# Reading a nanobody interface on an AraC-type domain, one edit at a time

The target is an HTH araC/xylS-type domain-containing protein from Bacillota. Domains of this family are best known as bacterial DNA-binding regulators.

Target sequence: MSDIDSLRIKKMIDYIHDHYTERLELAPIAKTAGIGERECLRYFQRMIQISPLQYLIKYRVTKGASMLLDDKTCSVSDVSIRCGFDSPSNFIQTFKRFFKCSPREYRKNDLIKI

The binder is a nanobody, a single antibody domain that reaches its target mainly through three loops, CDR1, CDR2 and CDR3.

Starting binder sequence: QVQLVETGGGLVQPGGSLRLSCAASGFLVEYNMMGWARQVPGKGLEWVSYIYLDGGAGYQDSVKGRFTISRDNAKSTVYLQMNSLKPEDTAVYYCATSATLSRDLGEMDSWGQGTQVTVSS

Residues are numbered sequentially along each chain, not by an antibody scheme. All structures and outcomes here are computed, not measured: they are what a structure prediction model expects, and real binding may differ.

The site on the target combines greasy and charged surface. Helical residues I13, I48, Y55, K58, Y59, T62 and K63 lie beside F98, F99 and K100, with Y106, N109, I112 and I114 toward the C-terminal end. In the starting model, binder Y31 (CDR1) sits on I13, I48 and Y55. CDR2 places Y52, L53 and D54 along the helix that carries K58, while L101 in CDR3 meets K58, F98 and F99. Each candidate below is compared with the reference, the best design so far.

## 1. Y59F

Binder Y59, at the end of CDR2, packs against target I114. The edit removes the tyrosine's hydroxyl and keeps its ring.

The modelled interface stays about level, so the reference is unchanged. F59 makes no lasting contact with the target. The original touch on I114 probably contributes little.

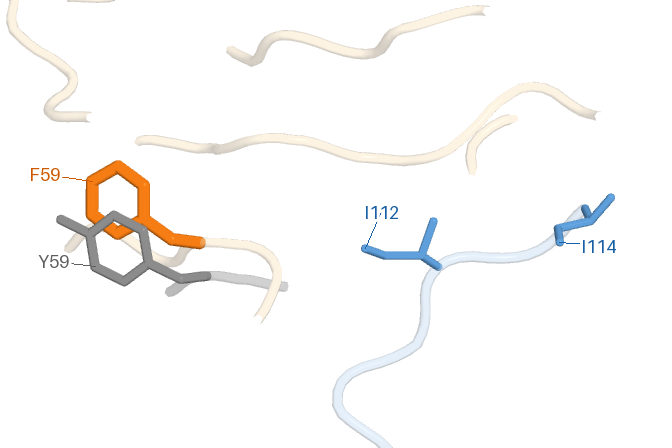
Close-up of Y59F, with the old side chain in gray, the new one in orange and target residues I112 and I114 in blue. These views use one predicted model apiece and draw its polar contacts as dashes; the text counts only contacts that most of the models share.

## 2. D54E + L101Y

Two edits arrive together. Binder D54 in CDR2 packs on target Y59, T62 and K63. Binder L101 in CDR3 packs on K58, F98 and F99, and its backbone hydrogen-bonds with the backbone of F98.

The modelled interface deteriorates sharply, and the reference stands. E54 still reaches Y59, now with a hydrogen bond, and forms a salt bridge with K63. Y101 packs on K58, T62 and F99 and hydrogen-bonds to T62, but loses both its packing and its backbone bond with F98. Elsewhere, binder E107 gains a salt bridge with K100. The new polar contacts evidently do not compensate; a bulkier side chain at 101 may fit poorly, but the pair cannot be separated.

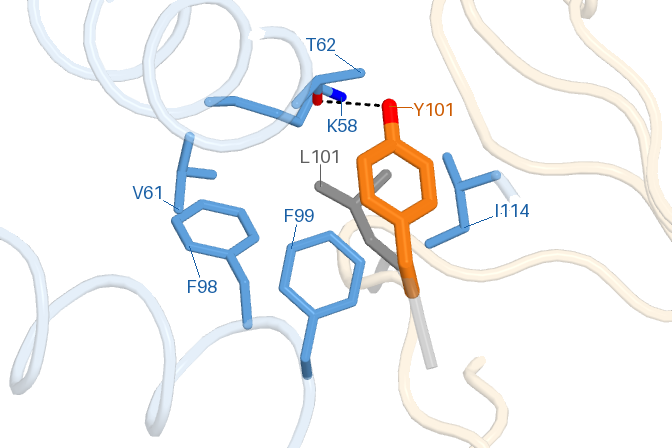
Close-up of L101Y, with target residues K58, V61, T62, F98, F99 and I114.

## 3. L101E

Here L101 changes alone. The leucine's greasy side chain, set against K58, F98 and F99, gives way to a negatively charged one.

This candidate deteriorates greatly in the model, and the reference is kept. The prediction gives no reliable placement, so there are no new contacts to read. A likely reason is that a charged group is costly beside two phenylalanines, even with K58 close by.

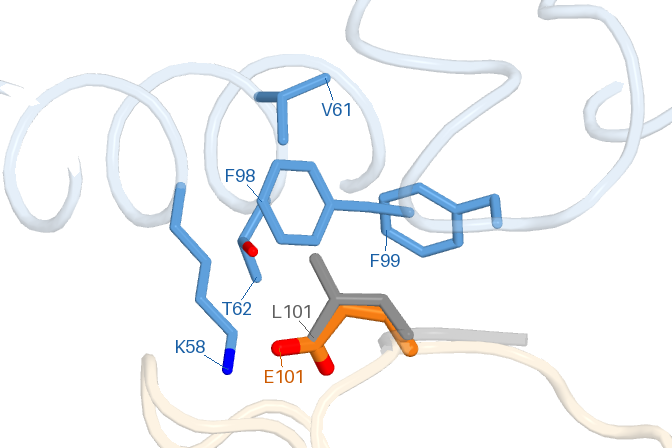
Close-up of L101E, with target residues K58, V61, T62, F98 and F99.

## 4. L53F + S102F

Binder L53 in CDR2 packs on target Y55 and K58. Binder S102 in CDR3 packs on K100 and pairs backbone to backbone with F98. Both become phenylalanine.

Again the modelled interface becomes far worse, and neither edit is carried forward. The model cannot position the pair dependably. Two large rings may be too much bulk for this surface, but nothing here shows which one does the harm.

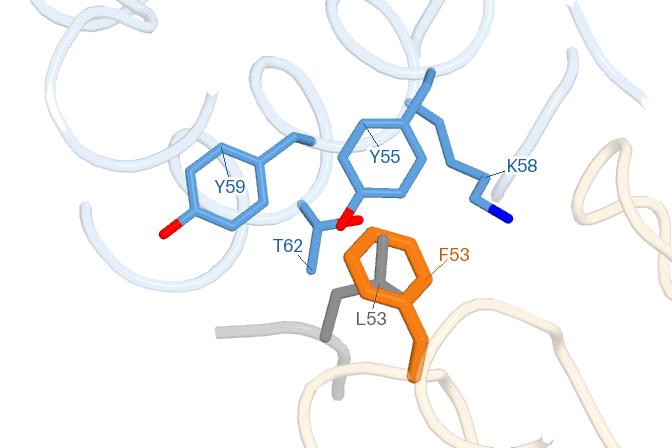
Close-up of L53F, with target residues Y55, K58, Y59 and T62.

## 5. Y31L

Binder Y31 in CDR1 packs on target I13, I48 and Y55, while its backbone hydrogen-bonds to K58. Leucine is smaller, and neither aromatic nor polar.

The modelled interface deteriorates, though less drastically than in the previous candidate, and the reference remains. L31 keeps I48, Y55 and the backbone bond to K58 but lets go of I13. That is the visible difference; whether it accounts for the decline is unclear from the contacts.

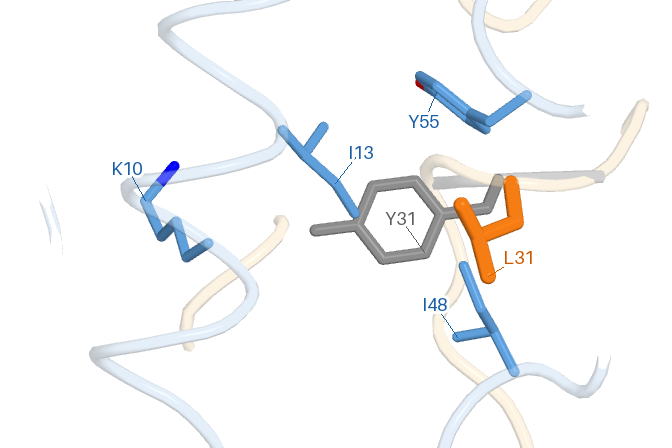
Close-up of Y31L, with target residues K10, I13, I48 and Y55.

## 6. R103D

Binder R103 in CDR3 packs on target Y106, and its side chain hydrogen-bonds to the backbone of N109. The edit swaps a long positive side chain for a short negative one.

A large deterioration follows in the model, leaving the reference as it was. D103 has no dependable pose. The reversal of charge is the probable cause.

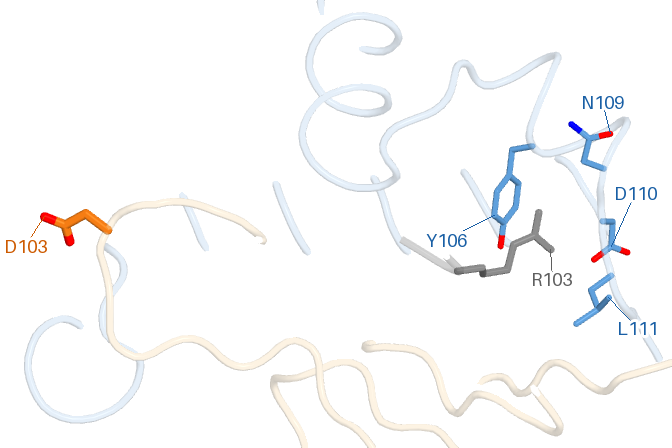
Close-up of R103D, laid onto the earlier design's pose, with target residues Y106, N109, D110 and L111.

## 7. G56H

G56 in CDR2 has no side chain and makes no steady contact with the target. Histidine adds a ring that can both pack and hydrogen-bond.

The modelled interface improves greatly, and G56H is carried forward into a new reference. H56 packs on target S66 and hydrogen-bonds to Y106. Around it, binder Y50 and R103 each gain a hydrogen bond to the backbone of D110, and Q60 packs on L111. Filling an empty position with a side chain that suits polar neighbors plausibly explains the gain.

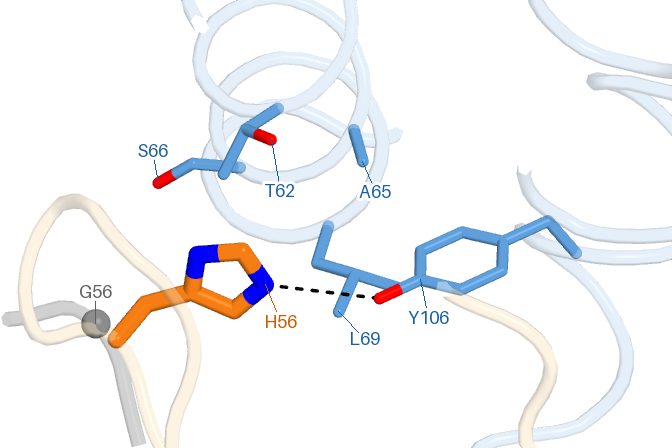
Close-up of G56H, with target residues T62, A65, S66, L69 and Y106.

## 8. R103Y

In the new reference, R103 is busier: it hydrogen-bonds to the backbone of target Y106, N109 and D110, and packs on Y106, D110 and I112. The edit offers a neutral aromatic ring instead.

The modelled interface deteriorates, so R103 stays. Y103 packs on Y106, L111 and I112 without those hydrogen bonds. H56 also loses its bond to Y106, and Q60 its contact with L111. The ring's bulk may be awkward here, but the contacts do not settle the matter.

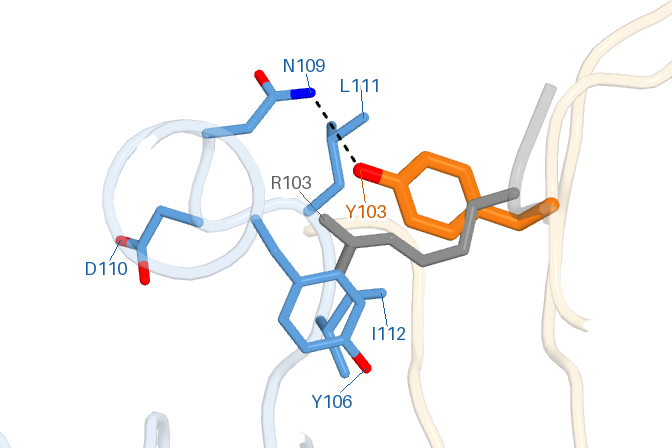
Close-up of R103Y, with target residues Y106, N109, D110, L111 and I112.

## 9. R103I

The same arginine, with the same contacts, now becomes isoleucine, which is greasy and uncharged.

Little changes overall: the modelled interface holds about level, and the reference is retained. Yet I103 only grazes L111 and I114, and the hydrogen bonds from R103, from Y50 to D110's backbone and from H56 to Y106 all disappear, as does Q60's packing on L111. The contacts do not explain how so much can go at so little cost. They do suggest that the arginine's bonds matter less than their number implies.

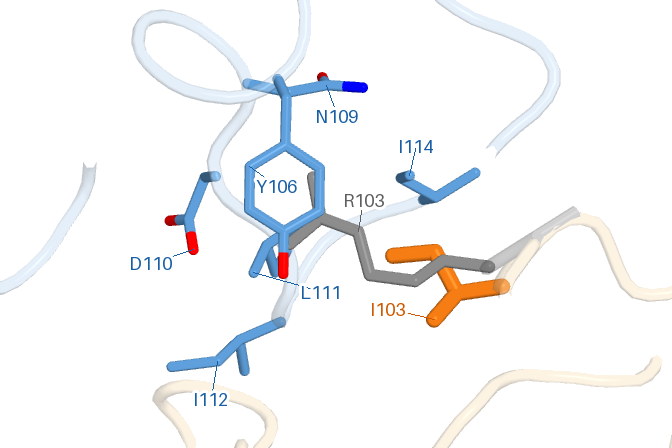
Close-up of R103I, with target residues Y106, N109, D110, L111, I112 and I114.

## 10. G58I

G58, also in CDR2, is another glycine without steady target contact. Isoleucine gives it a branched, greasy side chain.

The modelled interface improves, and G58I joins G56H in the reference. I58 touches target L69 and Y106 only lightly, while H56 gains packing on A65. Y50's bond to the backbone of D110 and R103's to that of N109 are lost. Added greasy surface near L69 is a reasonable, modest explanation.

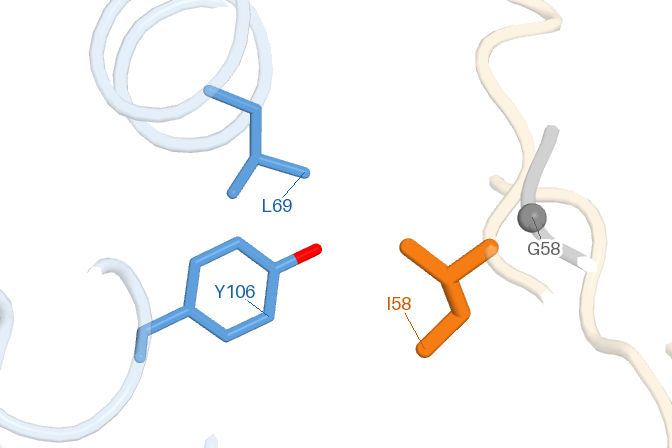
Close-up of G58I, with target residues L69 and Y106.

## 11. L53F

L53F returns, this time alone. In the current reference, L53 packs on target Y55, K58 and Y59.

The modelled interface deteriorates severely, and the leucine stays. F53 keeps all three contacts and adds T62, while H56 loses A65 and binder E107 loses K100. More contact at the edited position is therefore no guarantee of a better interface. The larger ring may disturb its surroundings, though the listed contacts only hint at this.

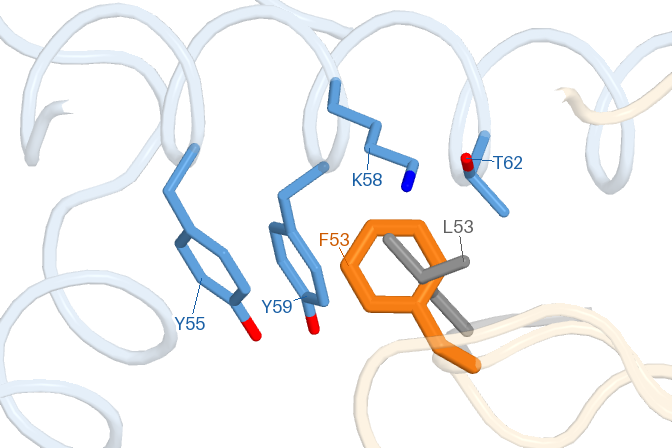
Close-up of L53F on the current reference, with target residues Y55, K58, Y59 and T62.

## 12. Y52V

Binder Y52 in CDR2 packs on target F99, ring against ring. Valine is small and not aromatic.

The candidate falls far behind the reference in the model, and the edit is dropped. V52 packs on T62 instead of F99, and the whole pose shifts. Binder L45 and W47 now reach I114 and Y50 reaches L111, but D54 loses T62, and H56 loses both A65 and its bond to Y106. Loss of the aromatic partner for F99 is the likely trigger.

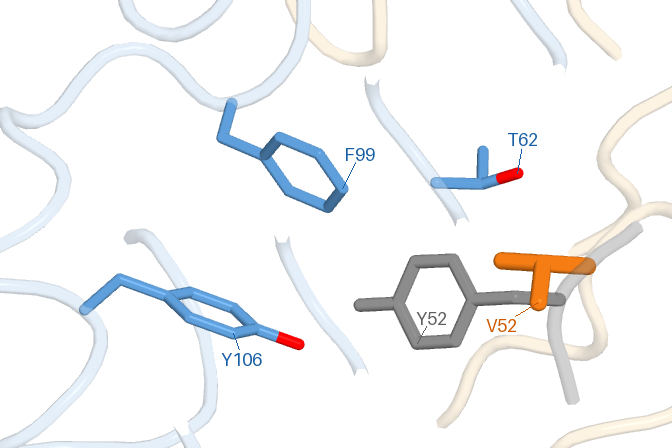
Close-up of Y52V, with target residues T62, F99 and Y106.

## 13. L101G

L101 still packs on target K58, F98 and F99 and pairs with F98's backbone. Glycine removes the side chain entirely.

The modelled interface deteriorates heavily, and L101 is kept. G101 scarcely meets K58 and F98, the backbone pairing is gone, and the pose moves. D54 and H56 gain hydrogen bonds to S66 and I58 packs on Y106, but D54 loses Y59 and K63, and H56 no longer packs on S66. The missing greasy side chain probably leaves the phenylalanines poorly covered.

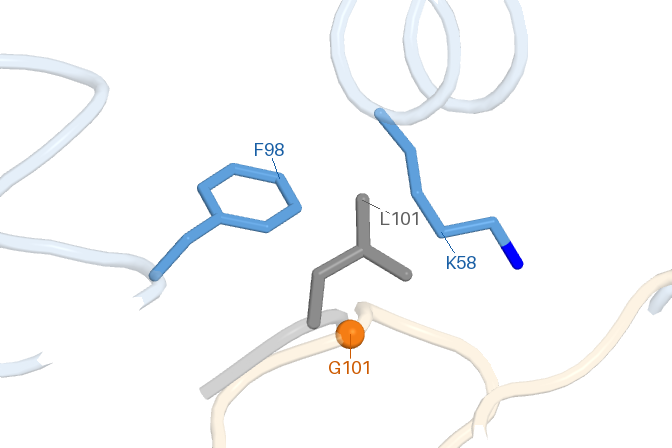
Close-up of L101G, with the old binder laid onto the new pose and target residues K58 and F98.

## 14. Y31N + Y52F

Binder Y31 packs on target I13, I48 and Y55, with its backbone bonded to K58; Y52 packs on F99. The first becomes a small polar residue, and the second loses only its hydroxyl.

The modelled interface improves, and both edits enter the reference. N31 keeps I48, Y55 and the backbone bond, and adds a side-chain hydrogen bond to K58. It gives up I13, so that contact is not essential. F52 still packs on F99. Nearby, L28 gains K10 and I48 and E30 gains K10, while E107 loses K100. Asparagine's polarity suits K58, and phenylalanine keeps the ring, but the gain belongs to the pair.

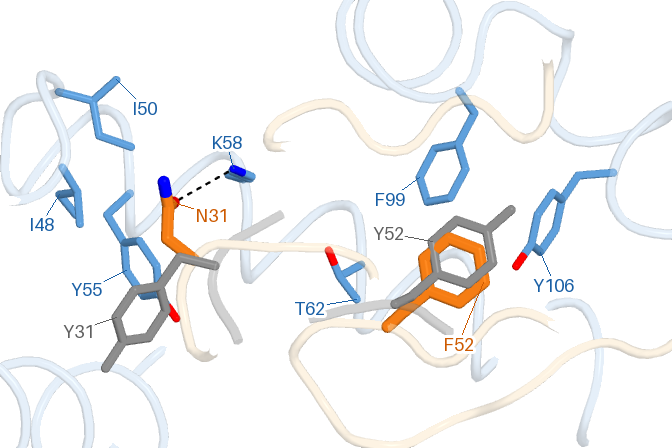
Close-up of Y31N and Y52F, with target residues I48, I50, Y55, K58, T62, F99 and Y106.

## 15. E30K + D54G

Binder E30 in CDR1 packs on target K10 and I13, and its backbone hydrogen-bonds to Y55. D54 packs on Y59, T62 and K63, with a salt bridge to K63. One edit reverses a charge and the other removes one.

The modelled interface deteriorates drastically, and neither edit is kept. No trustworthy pose emerges. Both edits take negative charge away from target lysines, which is the likely problem, though their shares cannot be divided.

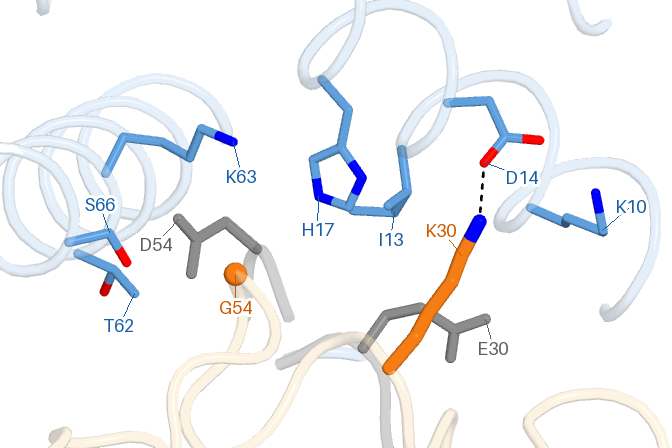
Close-up of E30K and D54G, with target residues K10, I13, D14, H17, T62, K63 and S66.

## 16. H56S + L101T

Binder H56 packs on target T62, A65 and S66 and hydrogen-bonds to Y106. L101 holds its place against K58, F98 and F99, with its backbone paired to F98. Both residues become smaller.

The modelled interface is far worse, and the reference survives intact. The pose is too uncertain to interpret. Threonine is smaller and more polar than leucine, so weaker cover over F98 and F99 is a fair inference; the serine's share remains unknown.

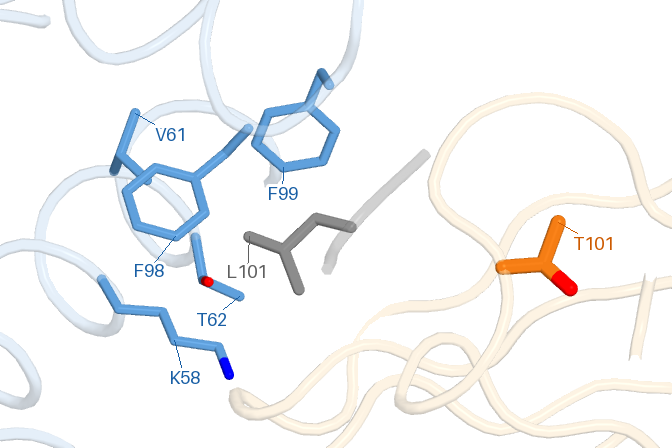
Close-up of L101T, laid onto the earlier design's pose, with target residues K58, V61, T62, F98 and F99.

## The final design

The best design carries Y31N, Y52F, G56H and G58I. Its modelled interface is far better than the starting one, and the predicted pose is a confident one.

Final binder sequence: QVQLVETGGGLVQPGGSLRLSCAASGFLVENNMMGWARQVPGKGLEWVSYIFLDGHAIYQDSVKGRFTISRDNAKSTVYLQMNSLKPEDTAVYYCATSATLSRDLGEMDSWGQGTQVTVSS

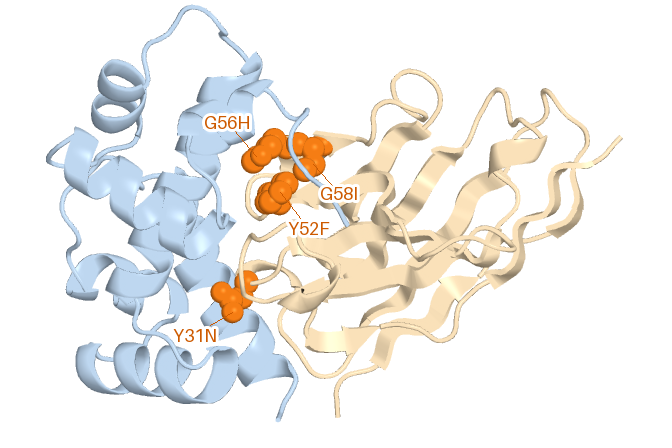
The whole final complex, with the target in pale blue, the binder in pale orange and the side chains that differ from the start as orange spheres.

## What this target wants from a binder

The predictions favor a greasy, medium-sized side chain at position 101, against target K58, F98 and F99. Leucine fits; glutamate and glycine each fail alone, and the tyrosine and threonine candidates fail alongside other edits. Position 53 also favors leucine, since phenylalanine is costly there even when its contacts look richer.

At 52, an aromatic ring facing F99 is favored. Valine does badly, while phenylalanine serves well in a paired edit. At 31, asparagine beside K58 looks promising but was tested only with that phenylalanine; leucine is a poorer choice.

In CDR2, the predictions favor using the empty glycine positions: histidine at 56, near S66 and Y106, and isoleucine at 58, near L69 and Y106. Negative charge at 30 and 54 appears to suit K10 and K63, although its removal was tried only at both places together.

Position 103 tolerates arginine or isoleucine, is less content with tyrosine, and should not be aspartate. Position 59 seems forgiving of the loss of a hydroxyl. Above all, the predictions advise against charge or lost bulk at 101, extra bulk at 53, and judging an edit by its number of contacts alone.